A minibinder against the chemotaxis protein CheW

A phenylalanine in a loop is the lone aromatic residue at a site otherwise made largely of valines, leucines and polar side chains. The site belongs to the target, the chemotaxis protein CheW from Cyanophyceae.

Target sequence: MLMLLFHVGDNLYALDSSQVVEVIAMVALRKIYHVPEYVAGFFNYHGTIVPVIDLCNLIGGITCRPRFSTRIVMVNYTAEDGRQTRLGLMAERVTETLTRPDIDSKNAPVASNVSYLGEMFMDELGIIQLIHWEHLITEAQHASLLAGGSIETNGARSN

The starting binder, 63 residues long: MIKIRVIYDKENGRWLVIVDVYDPDNPDDDEIYFAFRAFEEDQREEMEKFIKKAIETALKYLQ

Folding the sequences together gives this model.
Amino acid sequence: MLMLLFHVGDNLYALDSSQVVEVIAMVALRKIYHVPEYVAGFFNYHGTIVPVIDLCNLIGGITCRPRFSTRIVMVNYTAEDGRQTRLGLMAERVTETLTRPDIDSKNAPVASNVSYLGEMFMDELGIIQLIHWEHLITEAQHASLLAGGSIETNGARSN
Amino acid sequence: MIKIRVIYDKENGRWLVIVDVYDPDNPDDDEIYFAFRAFEEDQREEMEKFIKKAIETALKYLQ
Repeated sequence: MLMLLFHVGDNLYALDSSQVVEVIAMVALRKIYHVPEYVAGFFNYHGTIVPVIDLCNLIGGITCRPRFSTRIVMVNYTAEDGRQTRLGLMAERVTETLTRPDIDSKNAPVASNVSYLGEMFMDELGIIQLIHWEHLITEAQHASLLAGGSIETNGARSN
Repeated sequence: MIKIRVIYDKENGRWLVIVDVYDPDNPDDDEIYFAFRAFEEDQREEMEKFIKKAIETALKYLQ
């Protein structure tokens, strides 16, 4: 499978590109309150409010630096109600792709408490860890509700 | 250096266009430009337009 590579600090990570629509440059984000710190905010993506998760903050605890190589990976997913919707994944040094090696020799290591962390594998670039971005969909949907419904529209919020 | 890859993603039935612009004397530095975009098989015209625009953008960086 074709993967997009990115960095968190000195460590190399990959995500499956099968649902990636495009990689875009950094854009200004509006902050969402009452969400985990790794939810970077939201922006208007072609007329739709899209939340953005900061993968550097999520994985490494440090917000992505605003460098030229810092980008937002736009992924498409099917919401629980069947709608196609979008999520932004912000990461540093989104500059390379890699075809995943044929390794299913994962002995599932002792299950991590972190569901989005996947298997590690060796490459010429070093040790790479797969990220299951799909496990972030629940948090993305929650952030979208806060961004689109309850924060700005007075009619949708009843409290 | 300008590197443009047009890849057929067989597993998902779509075309991928990947564009890299970087300084060949410093290939490990941050890229000047990177783009990745997917196109369905019936979006051939949109893909061709994107490739042409990517070339124009890349040439601006090499100016």

Nothing here is measured experimentally; structures and binding outcomes are all computed predictions. In the starting model, the binder's third strand pairs with a target strand, its Phe36 and Ala38 making backbone hydrogen bonds to target Val23 and Val21. Each design is made from the best so far, called the incumbent, and its substitutions carry forward only if it improves on that incumbent.

The first substitution, R14N, shortens an arginine in the binder's second strand that lies against target Ser18 and hydrogen bonds to the backbone of Ser17, Ser18 and Val20. With R14N, the binder is predicted to hold the target less firmly. No reliable pose emerges, and asparagine is probably too short to reach those backbone groups.

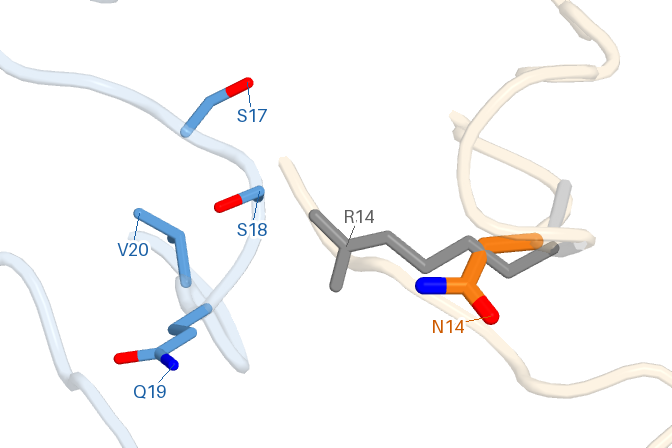
R14N, with the old side chain in gray, the new one in orange and target Ser17, Ser18, Gln19 and Val20 in blue. The close-ups each come from a single predicted structure, whose polar contacts are dashed; only those that persist from model to model count as bonds in the text.

F34I replaces a third-strand phenylalanine that rests on target Val23, Arg71, Val94 and Thr95. When you put F34I into the binder, predicted affinity holds. Isoleucine still touches Val94 and Thr95 and adds a backbone hydrogen bond to Val94. Binder Ile32 and Tyr33 gain packing, while Arg14 loses its bond to target Ser18, so gains and losses may cancel.

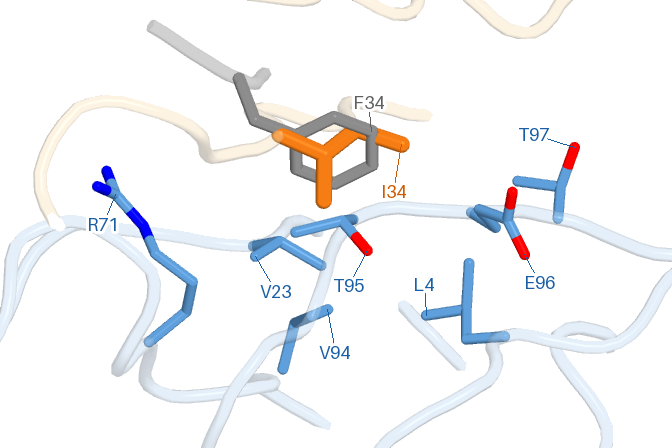
F34I among target Val23, Arg71, Val94 and Thr95.

R37N alters a third-strand arginine that lies against target Glu22. As for this design, it ends up binding worse in the prediction. Its placement is uncertain, but a short, polar amide plausibly offers less packing surface than arginine's long stem.

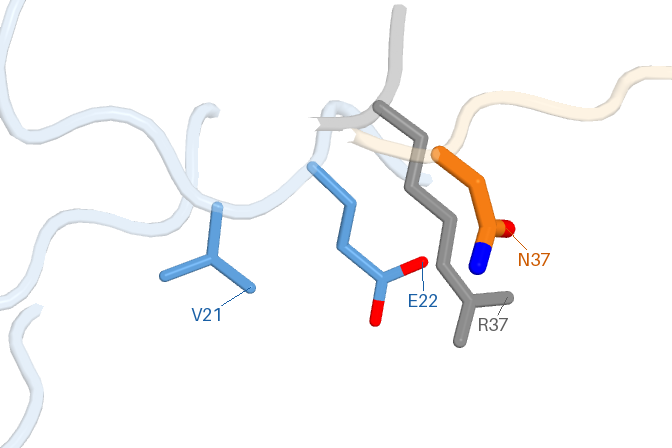
R37N beside target Val21 and Glu22.

F34D puts a carboxylate where the binder's ring meets target Val23, Arg71, Val94 and Thr95. Following F34D, computed binding is reduced, and the complex has no dependable arrangement. Burying a charge against valines likely costs more than the nearby arginine can repay.

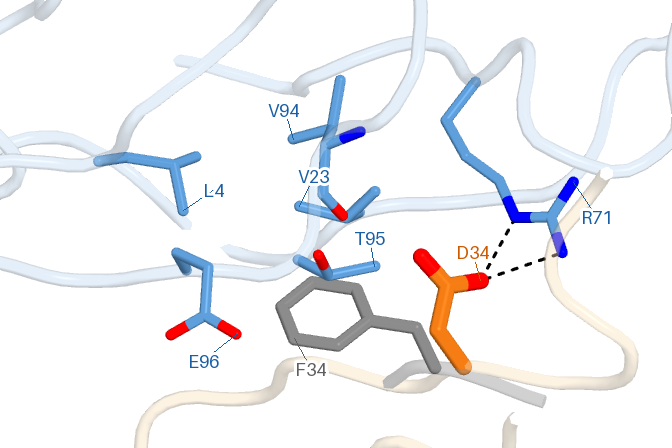
F34D among target Val23, Arg71, Val94 and Glu96.

F34Y adds a hydroxyl to the same ring on that patch. With F34Y, the modelled binder holds the target about as firmly. Tyrosine contacts target Val23, Arg71 and Thr95, and binder Glu31 gains a salt bridge to Arg71. The retained benzene ring apparently does much the same job.

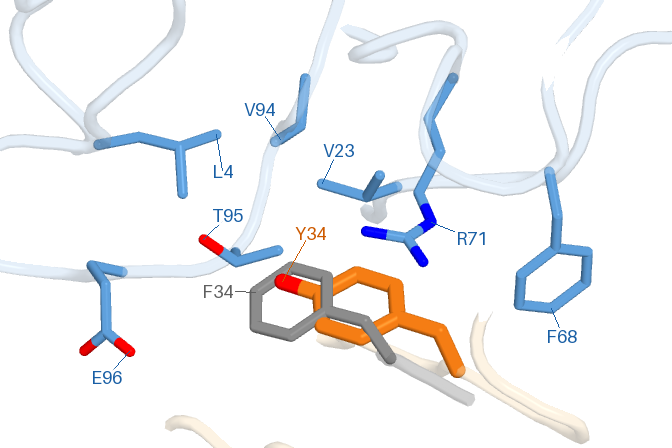
F34Y among target Val23, Phe68, Arg71 and Thr95.

F34H offers the same target patch an imidazole in place of the phenyl ring. When you put F34H into the binder, expected affinity falls, and no pose can be trusted. Since isoleucine and tyrosine serve here while histidine and aspartate do not, nonpolar surface seems to matter more than aromaticity.

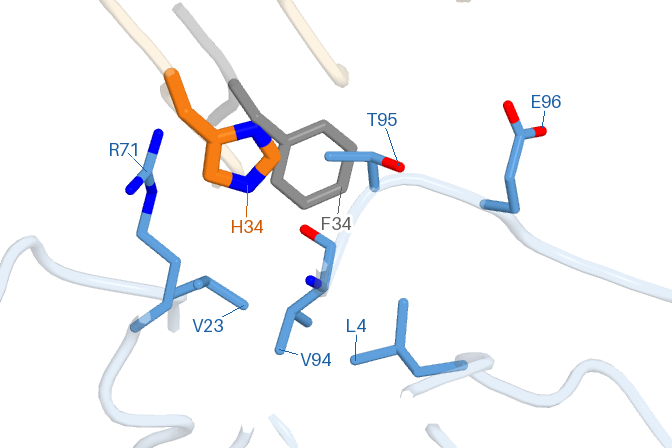
F34H among target Leu4, Val23, Arg71 and Val94.

Y33I changes the neighboring binder tyrosine, which only grazes target Phe68 and Arg71. As for Y33I, the binder ends up with better predicted binding and becomes the incumbent. The pose moves, and Ile33 settles on target Val23, Val94 and Thr95, with a backbone hydrogen bond to Val94. Binder Phe34 leaves target Val23, while binder Val21, Pro24 and Ile32 meet target Phe68, the loop phenylalanine. A beta-branched, nonpolar residue probably suits both the strand and the valines opposite.

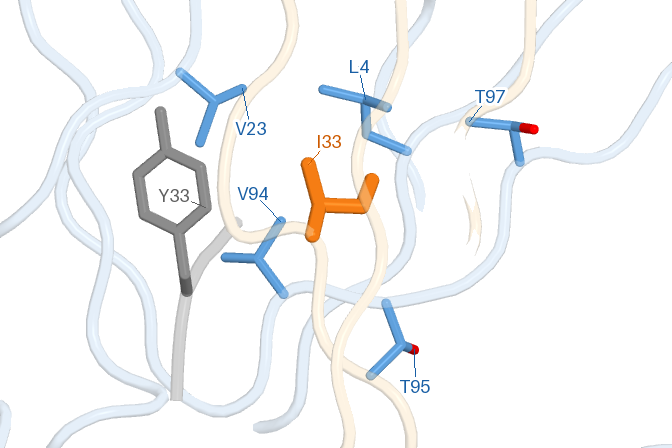
Y33I near target Val23, Val94 and Thr95, with the old binder laid onto the new pose.

Q43E adds a charge at a binder loop position with no lasting target contact. Following Q43E, predicted binding is essentially unaltered. The glutamate also stays off the target, which may explain the indifference. Elsewhere, binder Arg5 trades a hydrogen bond to target Thr97 for a salt bridge to Glu96.

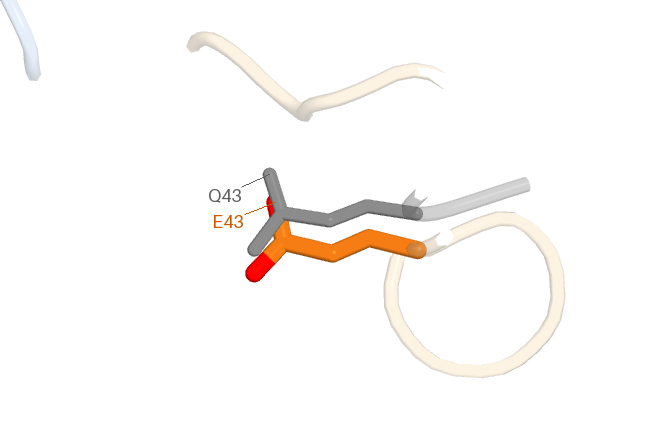
Q43E, with no target residue close enough to draw.

F36I removes a third-strand ring that, in the incumbent, covers target Leu4, Val20, Glu22 and Val23. With F36I, the binder is expected to hold the target less firmly. Isoleucine keeps the backbone pairing but touches only Val23. In the shifted pose, binder Leu16 and Phe34 gain packing, while contacts to target Phe68 and Thr97 are lost. The smaller side chain seems unable to span this hydrophobic patch.

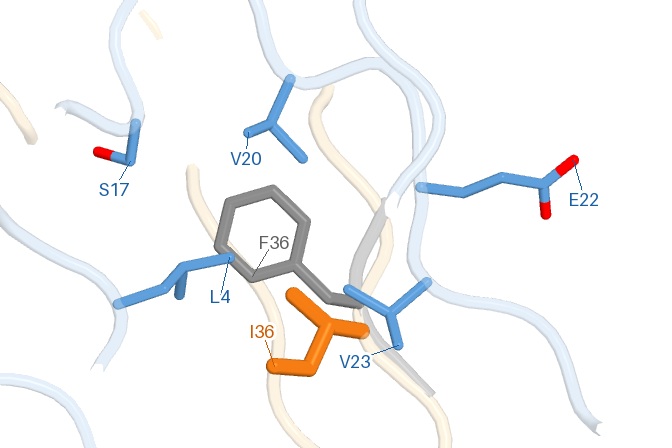
F36I among target Leu4, Val20, Glu22 and Val23.

D23E lengthens a binder loop aspartate that brushes target Phe68 and Ser69. When you put D23E into the binder, computed affinity holds. The glutamate finds no steady partner. Binder Asp28 gains a salt bridge to target Arg93 and binder Pro24 leaves Phe68, perhaps an even exchange.

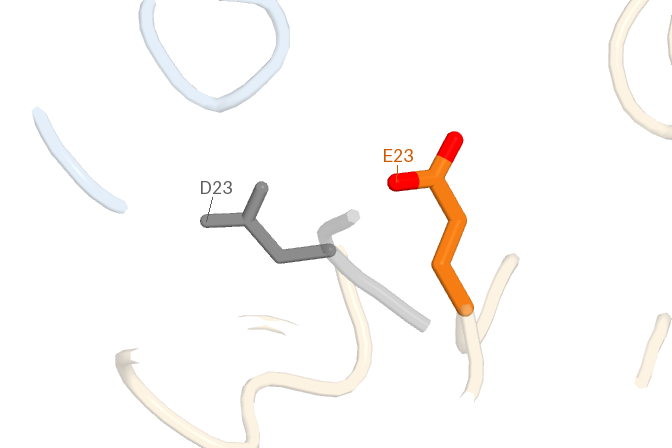
D23E, with the old binder laid onto the new pose and no target residue near enough to draw.

The next design combines N12T, V21L, F34D and F36R. In the incumbent, loop residue Asn12 touches target Ser18, and strand residues Val21 and Phe34 touch target Phe68. Phe34 also has a backbone hydrogen bond to target Arg71, and Phe36 covers the patch around target Val23. As for this combination, the binder ends up binding far worse in the prediction, with no credible pose. Charges at two hydrophobic positions are the likely cause, and F34D was unfavorable alone, but the blame cannot be apportioned.

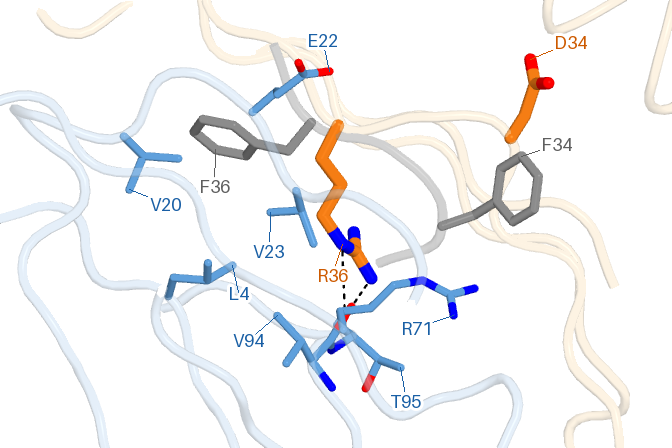
F36R and F34D among target Leu4, Val20, Val23, Arg71 and Val94.

I7L changes the branching of a first-strand binder residue that makes no steady target contact. Following I7L, modelled binding is about the same. Leucine merely skims target Leu2, presumably too lightly to matter.

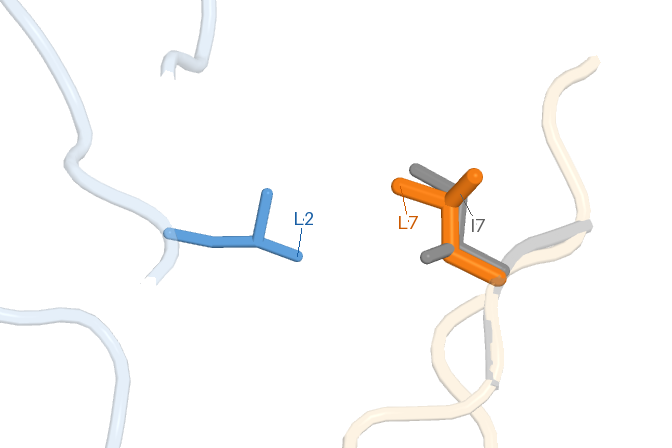
I7L beside target Leu2.

R37L removes the charge from the binder residue lying against target Glu22. With R37L, the binder is predicted to hold the target about as firmly. Leucine still touches Glu22, and a shift in pose exchanges packing around target Phe68 for contacts with Thr97, Arg93 and Ser69. Set beside the asparagine result, this suggests that hydrocarbon surface is enough here, even without a charge.

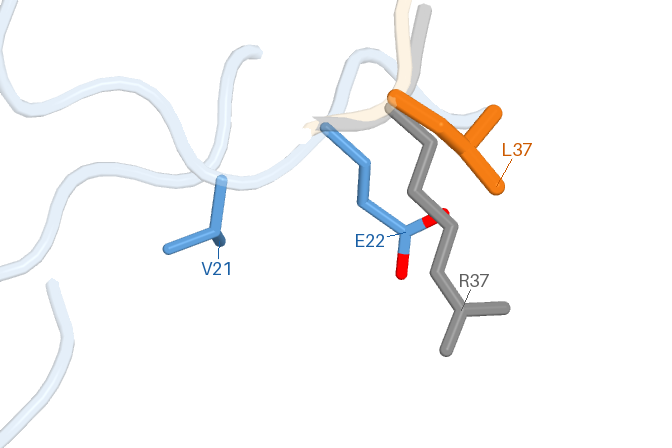
R37L beside target Val21 and Glu22.

F50Y adds a hydroxyl to a phenylalanine in the binder's helix that has no regular contact with the target. When you put F50Y into the binder, predicted affinity rises, and this design becomes the incumbent. Tyr50 stays off the target too, but the pose changes. Binder Ile18 reaches target Thr97 and binder Asp30 forms a salt bridge with target Arg67, while binder Val21, Pro24 and Ile32 leave Phe68. The effect appears indirect, and the contacts do not reveal how it arises.

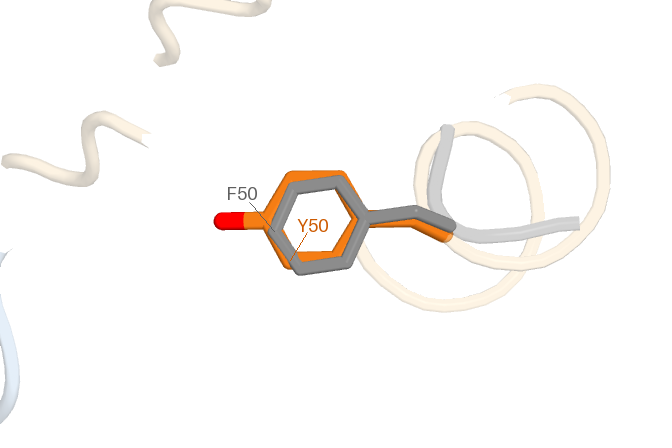
F50Y, with no target residue close enough to draw.

D30S replaces that loop aspartate, which now both pairs with target Arg67 and hydrogen bonds to Ser69. As for D30S, the binder ends up with far worse computed binding. Serine makes no steady contact, and binder Asp29 loses its salt bridge to target Arg93. A negative charge here may help keep the loop near this arginine-bearing part of the target.

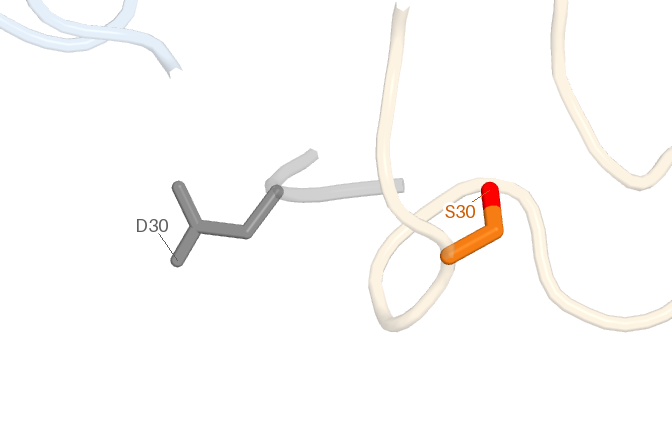
D30S, with the old binder laid onto the new pose and no target residue near enough to draw.

I32F enlarges a third-strand residue that rests on target Thr95. Following I32F, predicted binding is reduced. The ring still touches Thr95, and binder Phe34 gains a backbone hydrogen bond to target Arg71. However, binder Asp30 loses its bridge to target Arg67, and binder Phe36 loses contact with target Leu2. The extra bulk may disturb the seating of the strand and adjoining loop.

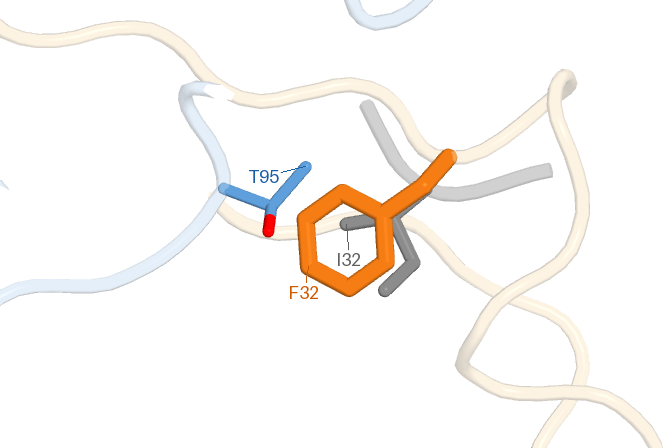
I32F beside target Thr95.

Another design combines N26R, D30E, E31N and R37K. In the binder's loop, Asn26 and Glu31 have no steady partners, whereas Asp30 engages target Arg67 and Ser69; in its strand, Arg37 lies against target Glu22. With these substitutions, the modelled binder holds the target more firmly and becomes the incumbent. Lys37 keeps the packing on Glu22 and adds a salt bridge. Glu30 retains the negative charge but leaves its former partners for target Phe68, and Arg26 and Asn31 remain unengaged. Binder Asp29 loses its bridge to target Arg93, and binder Phe36 leaves target Leu2. The lysine's ion pair is a plausible contributor, though no design isolates it.

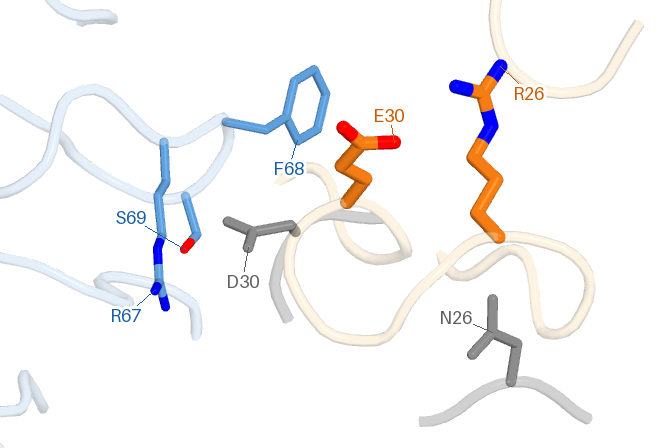
D30E and N26R, with target Arg67, Phe68 and Ser69.

D20K reverses the charge of a second-strand aspartate that only just reaches target Thr95. When you put D20K into the binder, expected affinity rises, and the substitution is kept. Lys20 forms a salt bridge with target Glu96. The longer, positive side chain probably supplies attraction where aspartate could offer only repulsion.

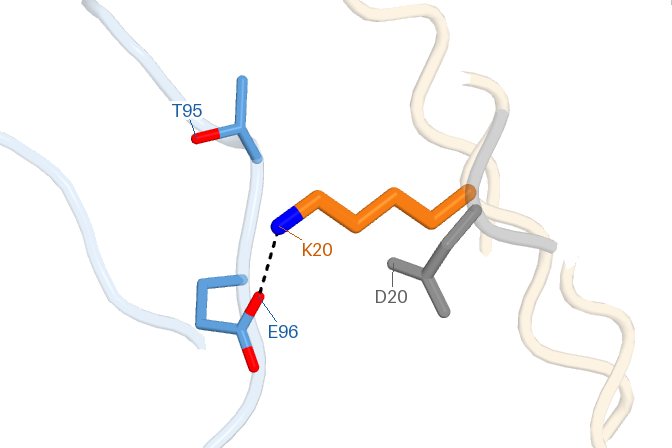
D20K beside target Thr95 and Glu96.

This design is the best overall, and it is predicted to bind far better than the starting binder. It carries D20K, N26R, D30E, E31N, Y33I, R37K and F50Y.

Its sequence: MIKIRVIYDKENGRWLVIVKVYDPDRPDDENIIFAFKAFEEDQREEMEKYIKKAIETALKYLQ

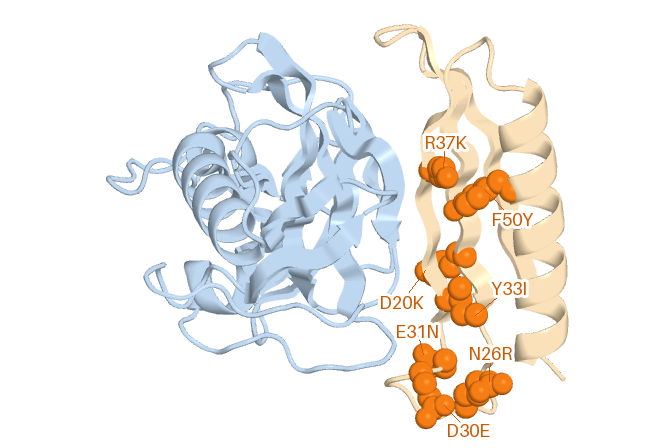
The whole final complex, with the target in pale blue, the binder in pale orange and the side chains that differ from the start as orange spheres.

The predictions favor a binder whose third strand pairs with the backbone of target Val21 and Val23 and covers the adjacent surface with nonpolar side chains. Binder position 36 does better with phenylalanine than isoleucine over target Leu4, Val20 and Val23, whereas position 34 accepts phenylalanine, tyrosine or isoleucine. Isoleucine is preferred to the aromatic alternatives tried at positions 32 and 33, which in the final model touch target Thr95 and Phe68 respectively. Tyrosine is favored at position 50, apparently indirectly.

Around this center, the models favor long side chains: binder Arg14 reaching the target backbone near Ser18, Lys20 facing target Glu96, and a residue with ample hydrocarbon at position 37, where lysine can also pair with target Glu22. An acidic residue at position 30 appears useful, although its partners vary. The predictions argue against aspartate or histidine at binder position 34, asparagine at 14 or 37, serine at 30, and giving up the ring at 36.